# Side-chain swaps in an antibody Fv against a DUF192 protein

Target, a DUF192 domain-containing protein from Pseudomonadota: MLAAAGMAAVAGAQIAPIEDLTRFPRAVVEIETRDRVHRFDVRIADTPARQAQGLMFVRDLPADEGMLFVHEKPRPVSMWMKNTYIELDMLFAGADGRIVHIAERARPHSLDTIGTDVPVAAVLEIRGGEVERRGIRVGDRLEWRRVE

Starting Fv: VH: DVQLQESGPSLVKPSQTLSLTCSVTGDSISNIRWSWIRKFPGNRLEYMGYVNSFGNTYYNPSLKSRISITRDTSKNQYYLDLNSVTTEDTATYYCANRPGYYWGQGTLVTVSA VL: DIVLTQSPATLSVTPGNSVSLSCRASQSVYDRLHWYQQKSHESPRLLIKYASESESGIPSRFSGSGSGTDFTLSINSVETEDFGMYFCQQTLSLPYTFGGGTKLEIK

The site is a highly charged surface, mostly strand, formed by target residues from Val28 to Arg39 and Arg137 to Arg145, plus Arg98. Binder residues carry H: (heavy) or L: (light), numbered sequentially along each chain; target residues have no prefix. Every structure and outcome here is computed, not measured in a laboratory. Each step modifies the incumbent, the best design so far, and is compared with it.

## L:Ser93 to Lys

Does predicted binding go down after this swap?

Result: Yes, it goes down. The CDR-L3 serine only grazes Arg98 and Arg141, and the variant has no reliable pose. Lysine probably adds unwelcome positive charge beside them. The starting design stays.

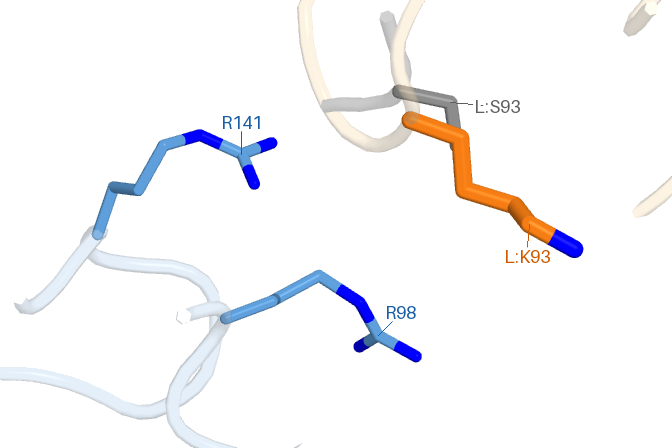
L:Ser93 to Lys near Arg98 and Arg141, with the old side chain gray, the new one orange and target residues blue. Only one of the repeated predictions is pictured each time, with dashes for its possible hydrogen bonds; the description keeps to bonds found in a majority of the models.

## H:Asn31 to Asp and H:Tyr50 to Asn

Which direction does predicted binding move?

Result: Upward. H:Asn31 in CDR-H1 merely brushes Glu30 and Val37, whereas aspartate hydrogen-bonds through its backbone to Arg39, whose charge suits it. Position 50 in CDR-H2 loses its hydrogen bond to Glu143, while H:Arg33 no longer crowds the like-charged Arg141. Neither swap can be credited alone, and both enter the incumbent.

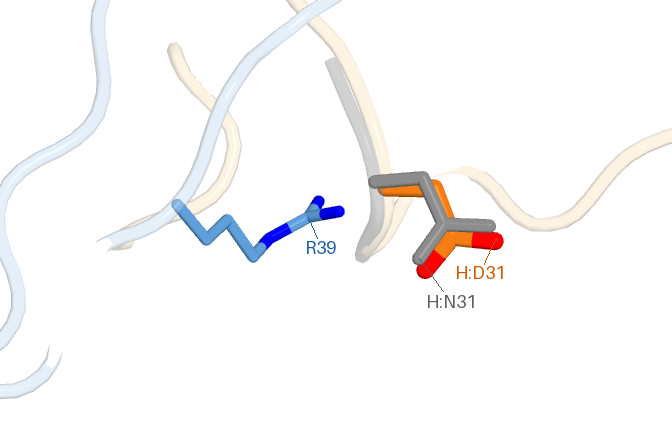
H:Asn31 to Asp, with Arg39.

## L:Arg32 to Asn and L:Leu94 to Phe

Is predicted binding impaired by this pair?

Result: Yes, severely, and no dependable pose emerges. L:Arg32 in CDR-L1 forms a salt bridge with Asp140, hydrogen-bonds to the Val138 backbone and lies against Gly139. Short, neutral asparagine is unlikely to do all that. L:Leu94 rests on Arg141. Both originals stay.

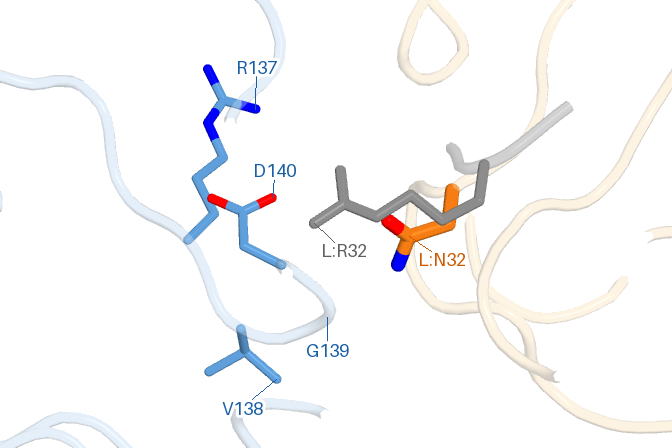
L:Arg32 to Asn, with Arg137, Val138, Gly139 and Asp140.

## H:Ser53 to Glu and L:Leu92 to Ile

Do these swaps leave predicted binding better or worse than the incumbent's?

Result: Much worse, with the pose uncertain. H:Ser53 hydrogen-bonds to Glu30, which would likely repel a glutamate. L:Leu92 packs against Arg98 and bonds through its backbone to Arg141, a fit that isoleucine's branching may disturb. Neither is kept.

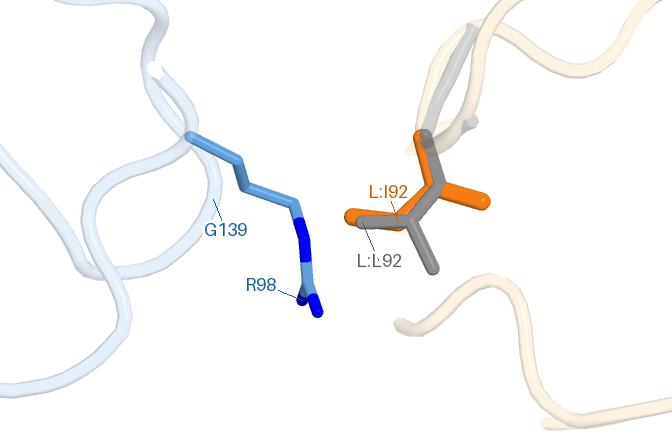
L:Leu92 to Ile, overlaid on the incumbent's pose, with Arg98 and Gly139.

## L:Leu94 to Phe and L:Tyr96 to Trp

Do these swaps affect predicted binding?

Result: They don't appear to, so the incumbent stands. Leucine rests on Arg141 and tyrosine skims it; neither replacement makes steady contact. An H:Asp31 salt bridge to Arg39 and an H:Tyr58 hydrogen bond to Glu143 appear, perhaps compensating. Since L:Phe94 is tolerated here, losing L:Arg32 probably caused the earlier drop.

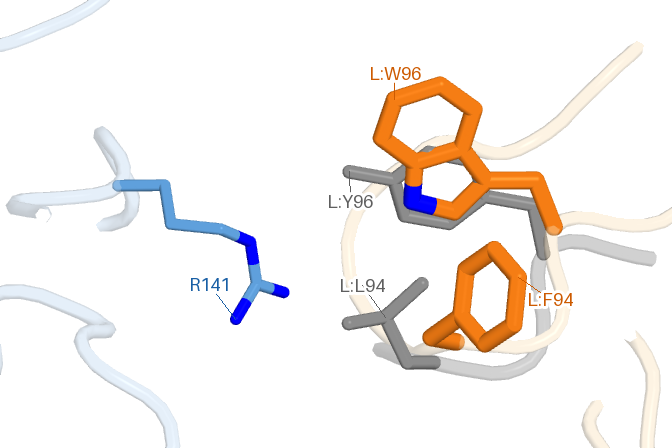
L:Leu94 to Phe and L:Tyr96 to Trp, with Arg141.

## H:Arg98 to Ser and L:Tyr96 to Glu

Is binding expected to fall?

Result: Yes, steeply, and the variant cannot be placed reliably. H:Arg98 in CDR-H3 pairs with Glu32 and hydrogen-bonds to the Thr33 backbone; serine lacks that charge and reach. Glutamate at L:96 might suit nearby Arg141, but its own effect is unknown. Both are dropped.

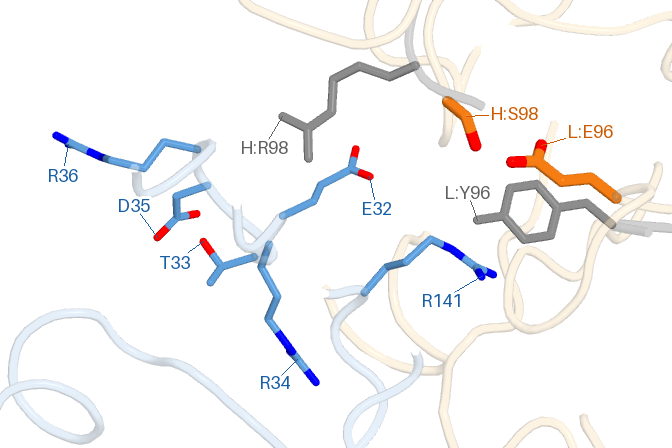
H:Arg98 to Ser and L:Tyr96 to Glu, with Glu32 through Arg36 and Arg141.

## H:Ser53 to Ile

Which way does modelled binding move?

Result: Sharply downward, with no trustworthy pose. Isoleucine removes the hydroxyl that bonds to Glu30 and adds nonpolar bulk. Together with the glutamate variant, this suggests a need for a small hydrogen-bond donor. Serine stays.

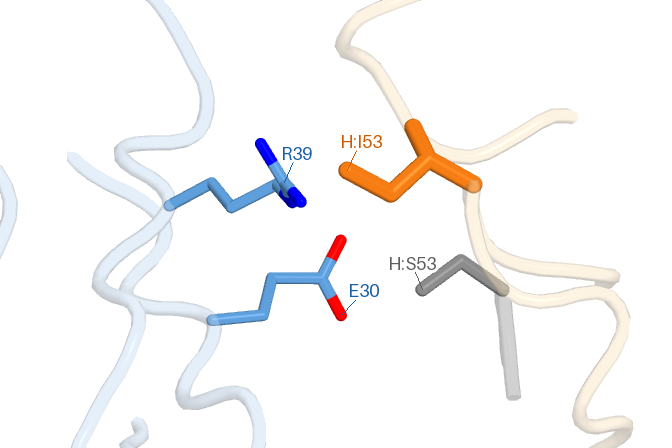
H:Ser53 to Ile, with Glu30 and Arg39.

## H:Ser30 to Gly and L:Leu94 to Lys

Is binding predicted to be impaired?

Result: Yes, heavily, leaving the pose unresolved. H:Ser30 only grazes Arg39, though glycine could loosen CDR-H1. Lysine replaces leucine's packing against Arg141 with a like charge, a plausible problem that neutral phenylalanine avoids. The incumbent is unchanged.

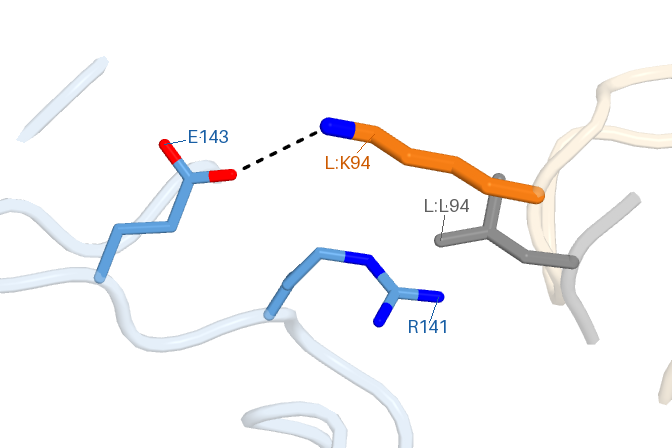
L:Leu94 to Lys, with Arg141 and Glu143.

## L:Tyr50 to Leu and L:Glu53 to Asp

Is predicted binding better or worse than the incumbent's?

Result: Far worse, without a settled pose. These CDR-L2 residues both hold Arg34, tyrosine by packing and glutamate by a salt bridge. Leucine lacks the flat ring, and aspartate may fall short. Neither carries forward.

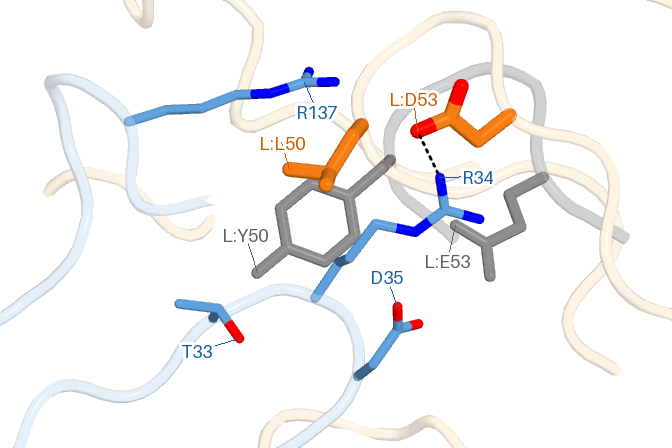
L:Tyr50 to Leu and L:Glu53 to Asp, with Thr33, Arg34, Asp35 and Arg137.

## H:Asn52 to Lys and H:Arg98 to Ile

Does this pair affect modelled binding?

Result: It seems to: binding weakens greatly and the pose becomes uncertain. H:Asn52 hydrogen-bonds to Glu143, and lysine may be too long there despite its complementary charge. Isoleucine cannot reproduce the H:Arg98 salt bridge to Glu32. Both are discarded.

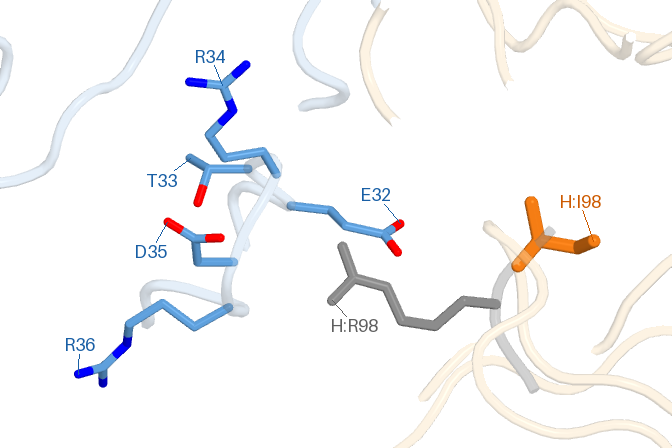
H:Arg98 to Ile, overlaid on the incumbent's pose, with Glu32 through Arg36.

## H:Arg33 to Tyr and L:Tyr50 to Arg

Does predicted binding go down?

Result: Yes, a long way, and no reliable pose is found. H:Arg33 forms salt bridges with Glu32 and Glu143, which tyrosine cannot. Arginine at L:50 would set a like charge against Arg34, where the ring packs. Either could be responsible, and the incumbent remains.

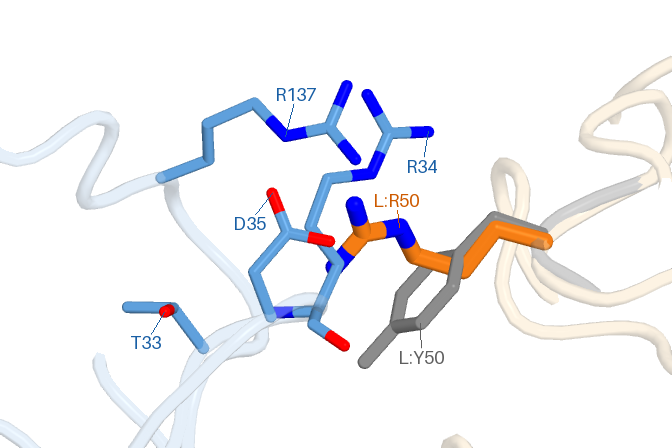
L:Tyr50 to Arg, overlaid on the incumbent's pose, with Thr33, Arg34, Asp35 and Arg137.

## H:Phe54 to Leu

In which direction is binding expected to move?

Result: Strongly upward. In CDR-H2, phenylalanine packs against Val28, Glu30, Glu143, Trp144 and Arg145. Leucine keeps all but Glu143 and adds a backbone hydrogen bond to Arg145. H:Asn52 and the H:Ser53 backbone gain contacts with Glu30, and H:Arg33 packs on Glu32, suggesting that the smaller side chain lets the loops sit closer. This becomes the incumbent.

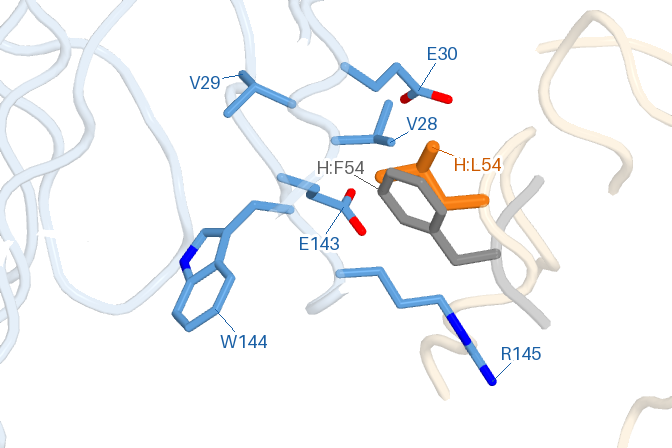
H:Phe54 to Leu, with Val28, Val29, Glu30, Glu143, Trp144 and Arg145.

## H:Asn50 to Tyr and H:Tyr101 to Phe

Is modelled binding impaired?

Result: No, it is preserved, and the incumbent stays. Unlike asparagine, the restored tyrosine bonds to and packs against Glu143. H:Arg33 gains contacts with Glu30 and the Arg141 backbone, though it nears that arginine's charge. However, H:Phe101 in CDR-H3 lacks the hydroxyl that bonds to the Arg34 backbone, and L:Lys49 loses its salt bridge to Asp35. Gains and losses may cancel.

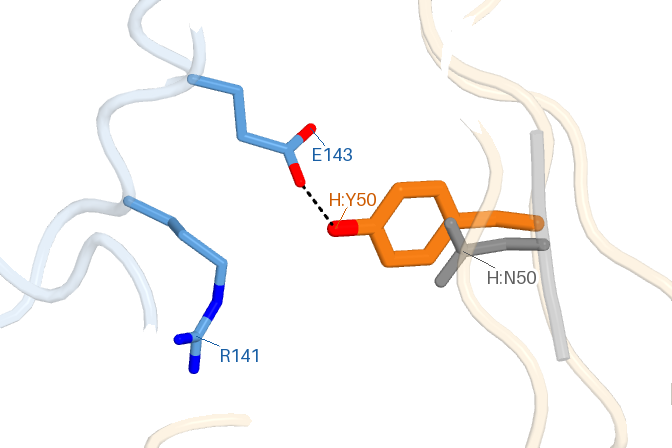
H:Asn50 to Tyr, with Arg141 and Glu143.

## H:Ile32 to Thr and H:Asn50 to Tyr

Is binding predicted to be better or worse than the incumbent's?

Result: Better, and both swaps carry forward. H:Tyr50 again engages Glu143, with the same changes at H:Arg33 and L:Lys49. Threonine only brushes Val37, where isoleucine packs, so its contacts do not explain a gain. The advantage over the previous step could come from threonine or from retaining H:Tyr101.

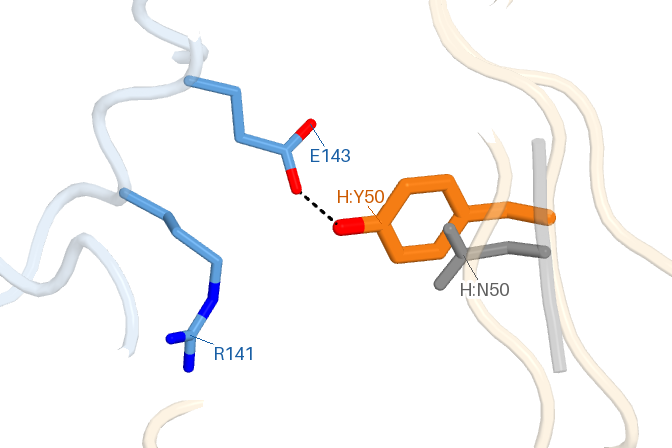
H:Asn50 to Tyr, with Arg141 and Glu143.

## H:Arg33 to Leu and L:Arg32 to Pro

Do these swaps affect computed binding?

Result: They seem to: it weakens drastically, with no credible pose. H:Arg33 now pairs with Glu30, Glu32 and Glu143, and L:Arg32 with Asp140. The replacements remove both charges, and proline may also distort CDR-L1. Both arginines stay.

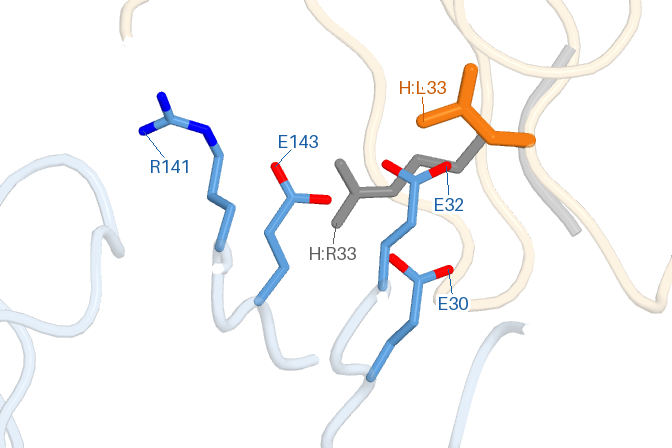
H:Arg33 to Leu, overlaid on the incumbent's pose, with Glu30, Glu32, Arg141 and Glu143.

## H:Asn56 to Ile

Is binding expected to go down?

Result: Yes, it falls. This CDR-H2 asparagine hydrogen-bonds to the Trp144 backbone. Isoleucine instead packs against Trp144 and Arg145, while H:Leu54 loses its packing on Arg145, and L:Tyr30 and L:Leu92 lose theirs on Gly139. The new nonpolar contact apparently does not repay these losses, so asparagine stays.

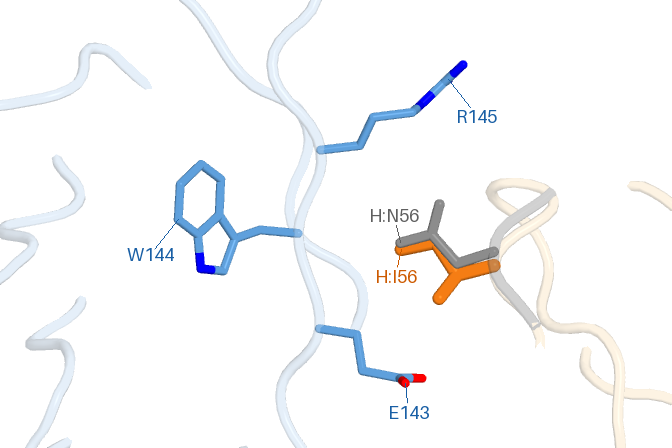
H:Asn56 to Ile, with Glu143, Trp144 and Arg145.

## H:Asn52 to Arg and L:Leu94 to Met

Which direction does predicted binding take?

Result: Far downward, with the pose in doubt. H:Asn52 fits against Glu30 and bonds to Glu143; arginine, like lysine, may be too large. Methionine could alter leucine's packing on Arg141, but the two effects cannot be separated. Neither is adopted.

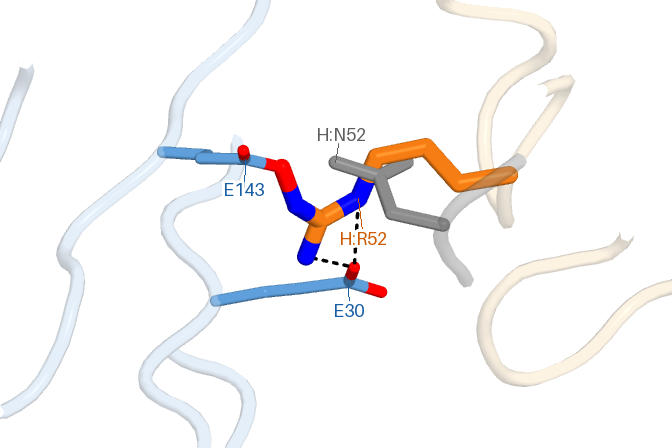
H:Asn52 to Arg, with Glu30 and Glu143.

## The best design

The final incumbent: VH: DVQLQESGPSLVKPSQTLSLTCSVTGDSISDTRWSWIRKFPGNRLEYMGYVNSLGNTYYNPSLKSRISITRDTSKNQYYLDLNSVTTEDTATYYCANRPGYYWGQGTLVTVSA VL: DIVLTQSPATLSVTPGNSVSLSCRASQSVYDRLHWYQQKSHESPRLLIKYASESESGIPSRFSGSGSGTDFTLSINSVETEDFGMYFCQQTLSLPYTFGGGTKLEIK

It differs from the start by H:Asn31 to Asp, H:Ile32 to Thr and H:Phe54 to Leu, with H:Tyr50 restored. It is predicted to bind far better, with a confidently modelled interface.

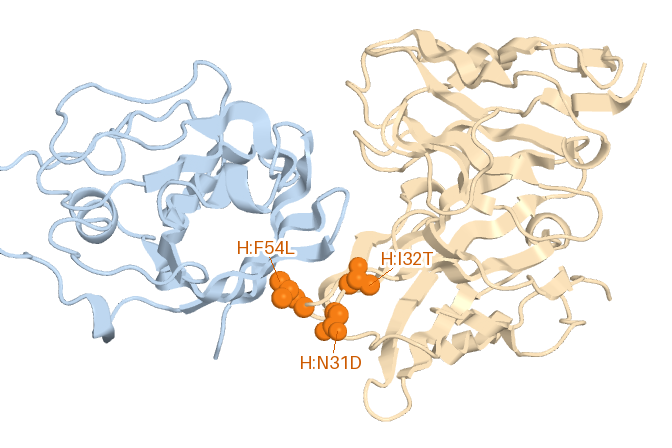
The final complex, with the target pale blue, the binder pale orange and side chains that differ from the start as orange spheres.

## What this target wants

The predictions favor matched charges: arginines at H:33, H:98 and L:32 facing Glu30, Glu32, Glu143 and Asp140, and acids at H:31, L:31 and L:53 facing Arg39, Arg137 and Arg34. Tyrosines at H:50, H:101 and L:50 engage Glu143 and Arg34, and leucines at L:92 and L:94 lie against Arg98 and Arg141. Much of this rests on paired swaps or contacts alone.

The clearest evidence, from single swaps, favors leucine over phenylalanine at H:54 and small polar residues at H:53 and H:56. The predictions argue against removing the three arginines, putting long basic side chains at H:52, adding positive charge at L:50, L:93 or L:94, and trading CDR-H2 hydrogen bonds for nonpolar bulk.